The target is an RNA polymerase sigma factor from Flavobacteriales.

Target sequence: MIENQFLFEKLYHEYKTLVFNVALNYLQNVEDAEEITQDVFVKVYNSLENFNQKSSHKTWIYRITINQCLDYIKQKNSQKRFFIFGKKSQNEQEYLNTATFEHPGILMENQEDAAILFSFINTLTENQKTAFLLSKLDGLSNPEISEIMQLSISSVESLVFRAKVVLQDKLSEKFNNYRKKK

Starting minibinder sequence: SKARQAAYERRLYGVKDMAELERVARQIRREMAEAEDAGTDEGKLMAMFIENRIKAIALIFPLKAN

Structure prediction before any mutation:
């Protein structure tokens, strides 16, 4: 157990930032990402004796982190009280009104676009969401994602492509409607 | 501080393309590394949040391209 305690501390310091950033990519909330990070390392600590070395520590920690994030999202969705992860933008006009000019409005347009993008990411299937986030935000290669998700490289390519198409369609539809304002 | 974070966000959200984003991000990273709070937990948390914002903005441009 002393050897596992030393290994745990090494893994914690080596991977705490990676885990936090993965969680932040999913949840877009600092406090939630901090909570997930704590939960991940509790699980790492309790599971370290059973780590069978069929994967690297990094791959193993990625899988724990992804599962914790997806479980957290499922728990929020099962409540089904009001909204999936926050309020839909109340005024899409405001969103485009100020951003069509070279003033601070451009700043606000990209901020609103990012929020809307992540609301659409949250509607993807779990596999599409995971593959897309690992590819586009974590910057992992398709072979790396294939190892983490335990899917073929061609399946990962398909998931990332499909996710991108869905997101592009949704964003284009929203912005084409705003572009008609003359 | 909150003022510094807000200023970084304003600069990031104001960029017009990926090339400008990369240039502004490099400038902000340098400024964060030289700030008095760079070694503190608060400064590290700000840096991680700002990097996440850079990644989020970087996604917008390729997805909006037609």
């Amino acid at each position: 157990m002393i050897e596992n305690q030393f290994l745990f501390e090494k893994l914690y310091h080596e991977y705490k930032t990676l885990v936090f950033n993965v969680a932040l990519n999913y949840l877009q909330n600092v406090e939630d990402a901090e909570e997930i990070t704590q939960d991940v390392f509790v699980k790492v600590y309790n599971s370290l004796e059973n780590f069978n070395q069929k994967s690297s520590h990094k791959t193993w920690i990625y899988r724990i982190t992804i599962n914790q994030c997806l479980d957290y999202i499922k728990q929020k969705n099962s409540q089904k009280r009001f909204f999936i992860f926050g309020k839909k933008s109340q005024n899409e006009q405001e969103y485009l009104n100020t951003a069509t000019f070279e003033h601070p409005g451009i700043l606000m347009e990209n901020q609103e676009d990012a929020a809307i993008l992540f609301s659409f990411i949250n509607t993807l299937t779990e596999n599409q969401k995971t593959a897309f986030l690992l590819s586009k935000l974590d910057g992992l290669s398709n072979p790396e994602i294939s190892e983490i998700m335990q899917l073929s490289i061609s399946s990962v390519e398909s998931l990332v492509f499909r996710a991108k198409v869905v997101l592009q369609d949704k964003l284009s539809e929203k912005f084409n409607n705003y572009r008609k304002k003359k | 501080s909150k003022a510094r974070q807000a200023a970084y966000e304003r600069r990031l959200y104001g960029v017009k393309d990926m090339a400008e984003l990369e240039r502004v991000a490099r400038q902000i990273r340098r400024e964060m590394a030289e700030a008095e709070d760079a070694g503190t937990d608060e400064g590290k948390l700000m840096a991680m949040f700002i990097e996440n914002r850079i990644k989020a903005i970087a996604l917008i441009f390729p997805l909006k391209a037609n």

Computation, not experiment, underlies every structure and every effect on binding described here.

Does R10V leave the target bound more firmly than the starting binder does? No, it is predicted to be held about as firmly. Position 10, in the binder's first helix, makes no steady contact with the target as either arginine or valine. The starting binder remains the parent sequence, the best design so far, on which each step builds.

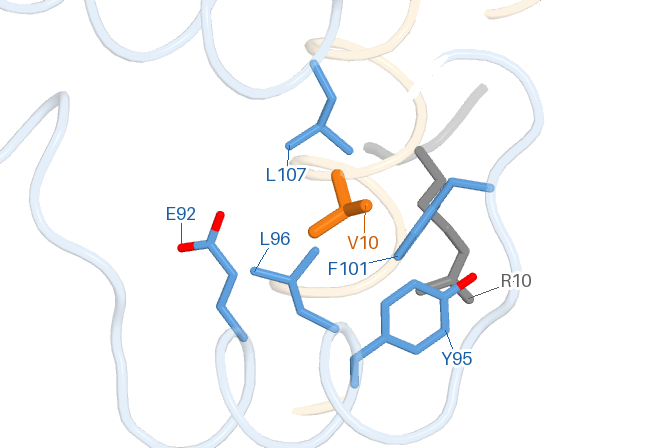
R10V near target Glu92, Tyr95, Leu96, Phe101 and Leu107, with the old side chain in gray, the new one in orange and the target's residues in blue. These views use one predicted model apiece and draw its polar contacts as dashes; some don't hold up in repeat predictions, and the text doesn't count them.

What does V15N do to the binder's affinity for the target? It lowers predicted affinity sharply. Binder Val15 sits in a loop and makes a backbone hydrogen bond to target Asn110. With asparagine, the binder cannot be placed reliably, so its contacts are unknown. A polar side chain may unsettle the loop, and valine stays.

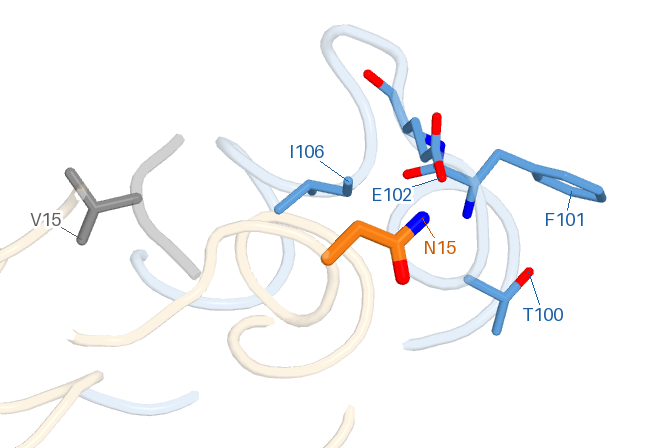
V15N, laid onto the parent sequence's pose, near target Thr100, Phe101, Glu102 and Ile106.

Does the E9Y variant gain or lose affinity? It loses a great deal of predicted affinity. Glu9, in the binder's first helix, has no lasting contact with the target, and the tyrosine variant yields no trustworthy model of the complex. The contacts do not explain the loss, and the change is dropped.

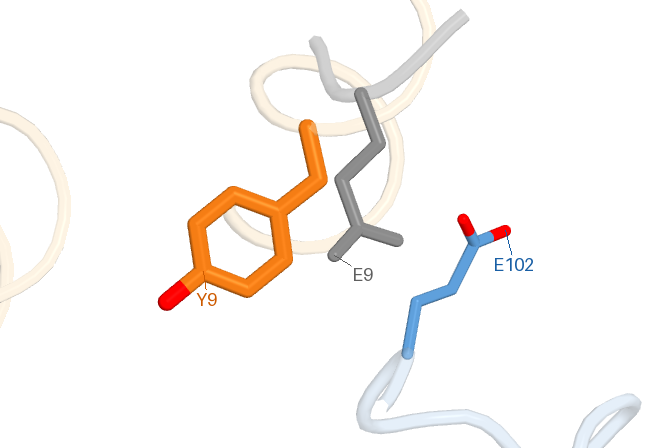
E9Y near target Glu102.

Is the target held more firmly with M48A? No, modelled binding is about the same. Met48, in the binder's third helix, rests against target Phe20, and the much smaller alanine still reaches that ring. Methionine's extra length seems to add little, and the parent sequence stands.

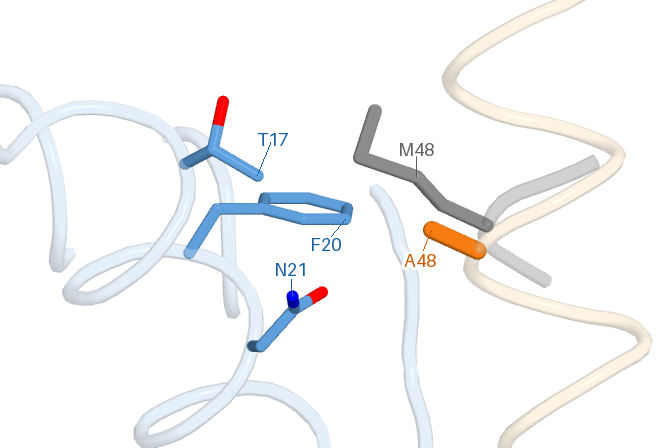
M48A near target Thr17, Phe20 and Asn21.

What does M48L do to affinity? It raises predicted affinity. Leucine keeps methionine's contact with target Phe20 and adds Thr17, about a turn away on the same target helix. Its branched, nonpolar end probably covers this surface better than flexible methionine or short alanine. Leu48 joins the parent sequence.

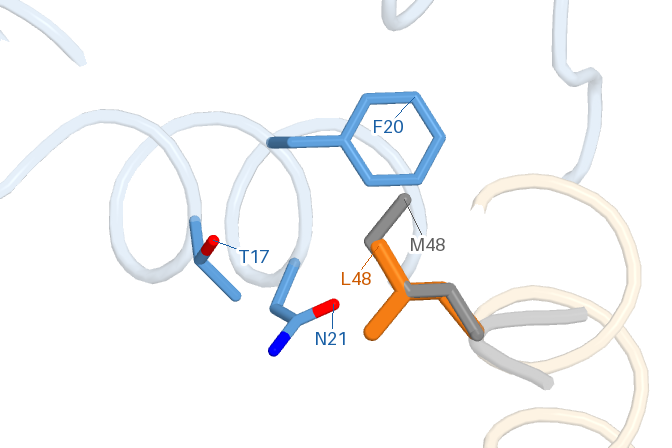
M48L near target Thr17, Phe20 and Asn21.

Does the binder gain or lose affinity with A56V? It gains, and the predicted gain is large. Position 56, in the binder's third helix, meets target Phe118 both before and after the change. Valine's additional methyl groups plausibly fill space beside the aromatic ring, burying more nonpolar surface against the same partner. Val56 is carried forward.

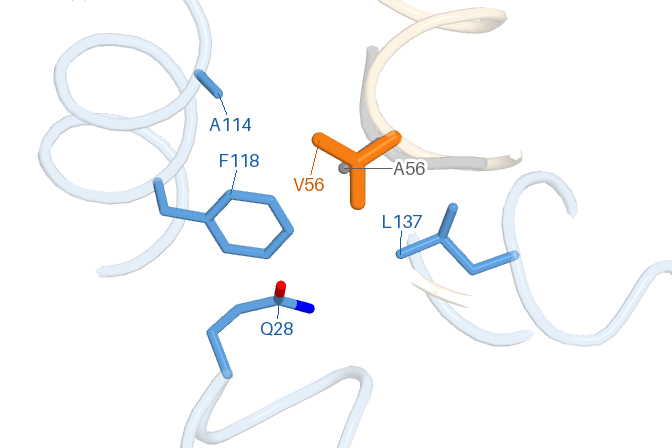
A56V near target Gln28, Ala114, Phe118 and Leu137.

Does L48I give a firmer hold than the parent sequence has? No, the predicted hold is weaker. Binder Leu48 touches target Thr17 and Phe20, whereas isoleucine keeps only Phe20. The two side chains are the same size, so shape is the likely cause: isoleucine branches closer to the backbone. Leucine stays.

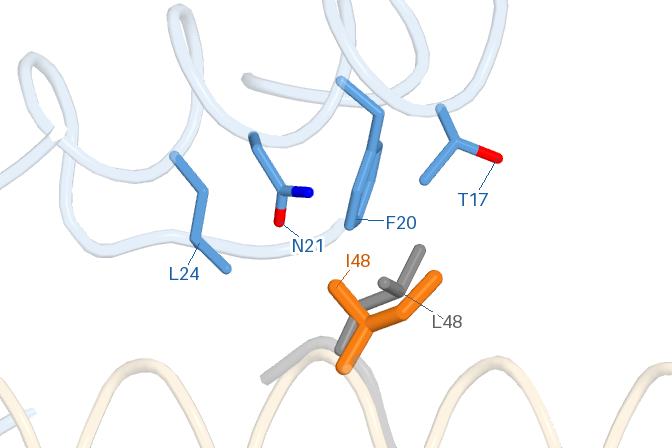
L48I near target Thr17, Phe20, Asn21 and Leu24.

How does F49V affect affinity? Computed affinity rises. Phe49, in the binder's third helix, lies against target Leu24 and Val30. Valine retains only Val30, and binder Arg53 also loses a hydrogen bond to target Gln28. These losses do not account for the gain, though the bulky ring may have been an awkward fit. Val49 enters the parent sequence.

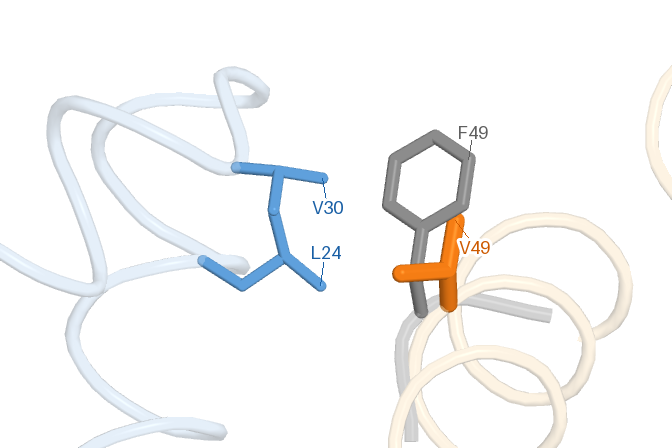
F49V near target Leu24 and Val30.

Does the I28V variant gain or lose affinity? Neither, as predicted affinity is essentially unchanged. Position 28, in the binder's second helix, has no stable target contact with either side chain. Elsewhere, the hydrogen bond from binder Asn52 to target Gln28 disappears at no evident cost. The change is not kept.

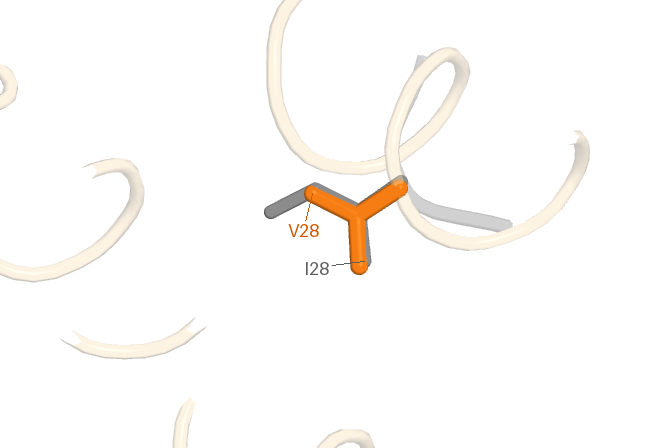
I28V, with no target residue close enough to be drawn.

Does D41E leave the target bound more firmly? No, it is expected to be bound about as firmly. Asp41, in the binder's third helix, makes no consistent contact, and the longer glutamate only grazes target Lys16. Opposite charges that meet so lightly appear to be worth little. Aspartate remains.

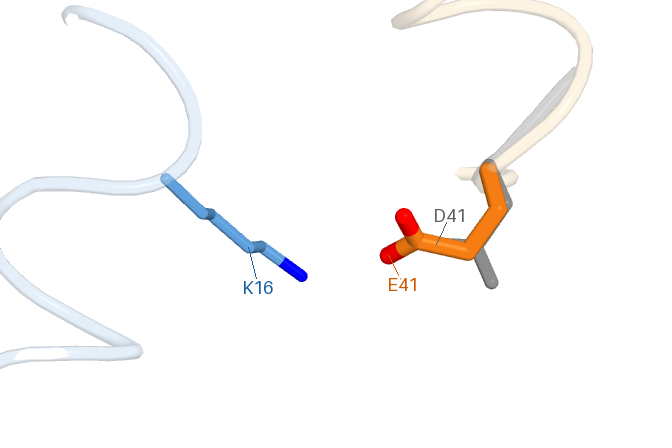
D41E near target Lys16.

What does N52E do to affinity? It lowers predicted affinity. Asn52, in the binder's third helix, leans on target Leu24 and hydrogen-bonds to target Asn25 and Gln28. Glutamate keeps Leu24 and Gln28 but loses the bond to Asn25, perhaps because it is longer, charged and unable to donate a hydrogen bond. New contacts from binder Val49 to target Phe20 and from binder Val56 to target Leu137 do not compensate, so Asn52 stays.

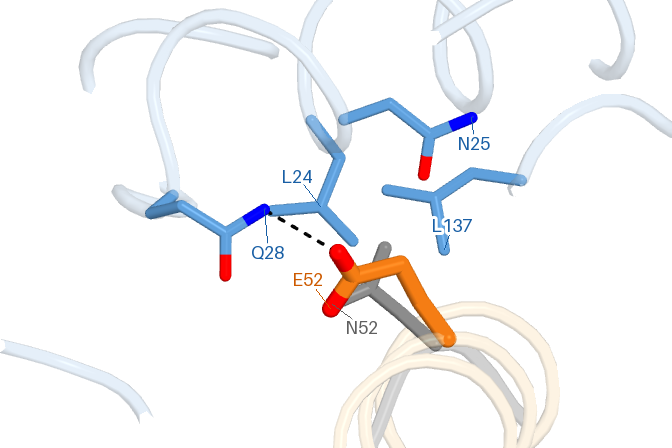
N52E near target Leu24, Asn25, Gln28 and Leu137.

Is affinity gained or lost with Y13M? Neither, according to the prediction. Tyr13, in the binder's first helix, hydrogen-bonds to target Tyr95 and nestles against target Phe101, Met108, Asn110 and Gln111. Methionine touches target Phe85 and Gln111, and preserves the position's backbone hydrogen bond to Asn110. That bond may matter more than the particular side-chain partners. The parent sequence keeps tyrosine.

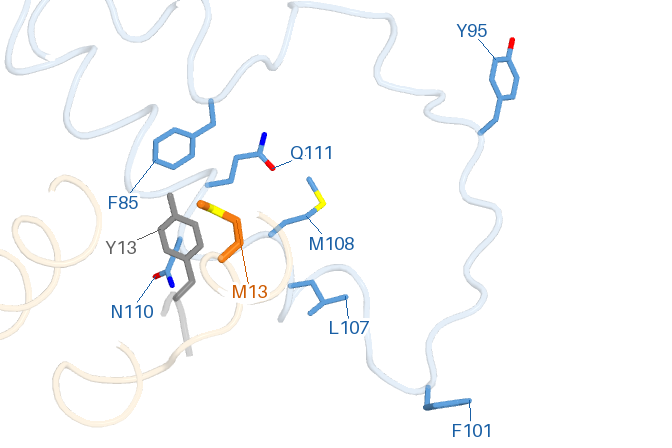
Y13M near target Phe85, Tyr95, Phe101, Met108, Asn110 and Gln111.

Does N52H tighten the binder's hold on the target? No, the modelled hold loosens. Like asparagine, histidine touches target Leu24 and hydrogen-bonds to Asn25. It adds packing against Asn25 and a bond to the Leu24 backbone, but gives up the bond to target Gln28. Since that bond vanishes harmlessly in the I28V step, its loss alone is a doubtful explanation. Histidine and glutamate may both be too large for this site, and asparagine is retained.

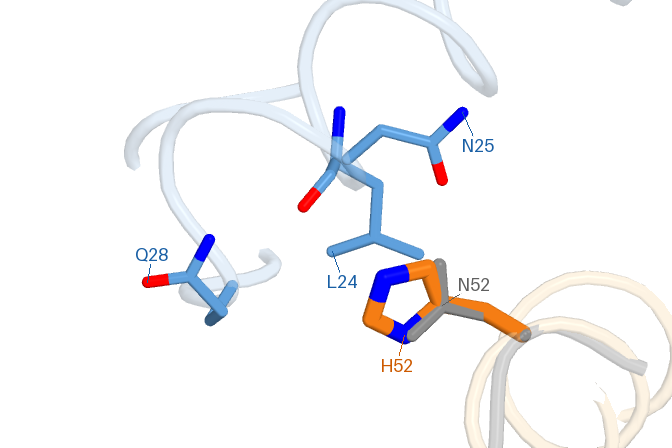
N52H near target Leu24, Asn25 and Gln28.

What does Y13F do to affinity? Nothing meaningful, as predicted affinity holds steady. Without its hydroxyl, the binder's ring loses the hydrogen bond to target Tyr95 and the contact with Phe101. It still meets target Met108, Asn110 and Gln111, and the backbone bond to Asn110 survives. The hydroxyl looks dispensable, but removing it brings no advantage, so Tyr13 stays.

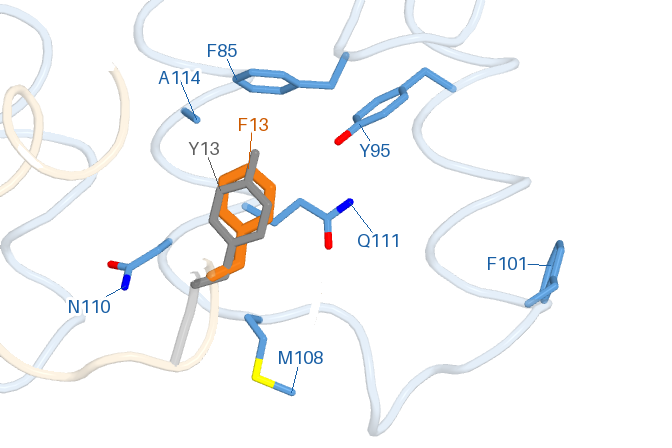
Y13F near target Tyr95, Phe101, Met108, Asn110 and Gln111.

Does the A6E variant gain or lose affinity? Neither, with computed affinity about level. Ala6, in the binder's first helix, merely brushes target Thr100, and glutamate finds no steady partner. This position seems peripheral enough to tolerate a charge. The parent sequence is unchanged.

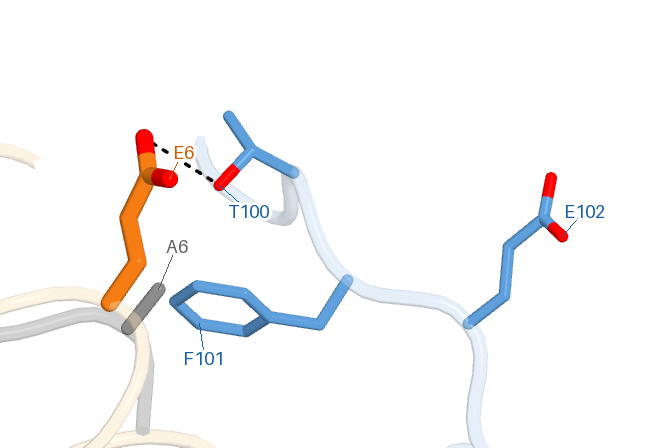
A6E near target Thr100, Phe101 and Glu102.

Is the target bound more firmly after K55L? No, it is predicted to be bound far less firmly. Lys55, in the binder's third helix, lies along target Leu137 and hydrogen-bonds to its backbone. Leucine cannot form that bond and hardly reaches Leu137, while binder Tyr13 loses contact with target Met108. The site probably needs lysine's long chain and hydrogen-donating tip, and Lys55 is kept.

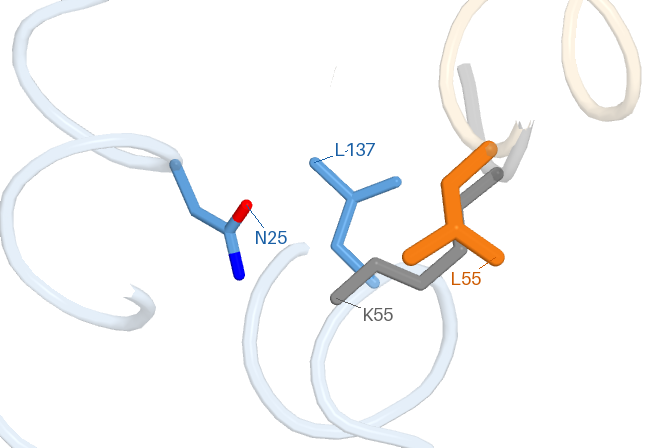
K55L near target Asn25 and Leu137.

How does I60F affect affinity? Predicted affinity falls. Ile60, in the binder's third helix, sits against target Asp113 and Ala114, while phenylalanine touches only Ala114. Binder Lys64 also loses its salt bridge to target Glu109, although binder Asn66 gains contact with target Gln168. The larger ring may nudge the end of the helix out of place. The change is set aside.

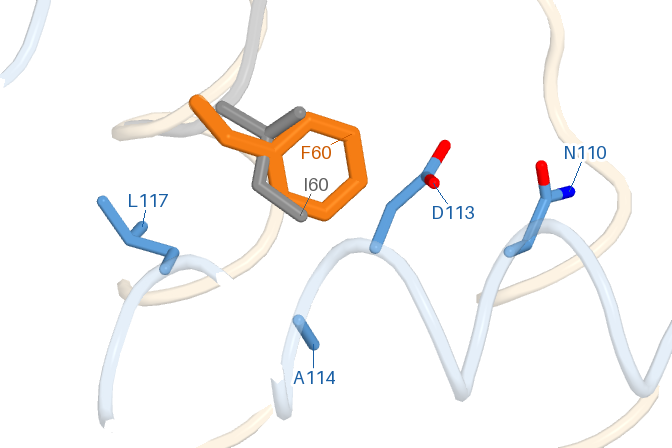
I60F near target Asn110, Asp113, Ala114 and Leu117.

The best design of the series carries M48L, F49V and A56V. Its interface is modelled with confidence, and it is predicted to bind far more firmly than the starting binder.

Final sequence: SKARQAAYERRLYGVKDMAELERVARQIRREMAEAEDAGTDEGKLMALVIENRIKVIALIFPLKAN

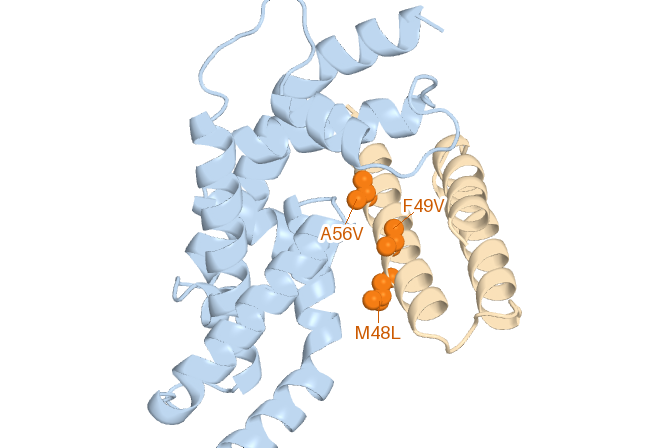
The whole final complex, with the target in pale blue, the binder in pale orange and the side chains changed by M48L, F49V and A56V as orange spheres.

Against this target, the predictions favor a binder whose third helix presents well-fitted aliphatic side chains. That means Leu48 against target Thr17 and Phe20, Val49 against target Val30, and especially Val56 against target Phe118. Binder Ile60 suits target Asp113 and Ala114. The predictions also favor specific polar groups on this helix: a compact amide at Asn52 for target Asn25 and Gln28, and a long hydrogen-bond donor at Lys55 for the backbone of target Leu137.

Binder Leu45, Leu59 and Leu63 extend the modelled packing, and binder Lys64 forms salt bridges with target Glu109 and Asp113, though no step tests these positions. Outside that helix, binder Tyr13 and Val15 make backbone hydrogen bonds to target Asn110, and position 13 accepts methionine or phenylalanine about as well as tyrosine.

The predictions disfavor phenylalanine at binder positions 49 and 60, alanine at 56, glutamate or histidine at 52, and isoleucine, methionine or alanine in place of Leu48. They weigh heavily against leucine at 55, asparagine at 15 and tyrosine at 9. The changes tried at 6, 10, 28 and 41 make little difference, and every predicted gain comes from adjusting the size or shape of a nonpolar side chain that already touches the target.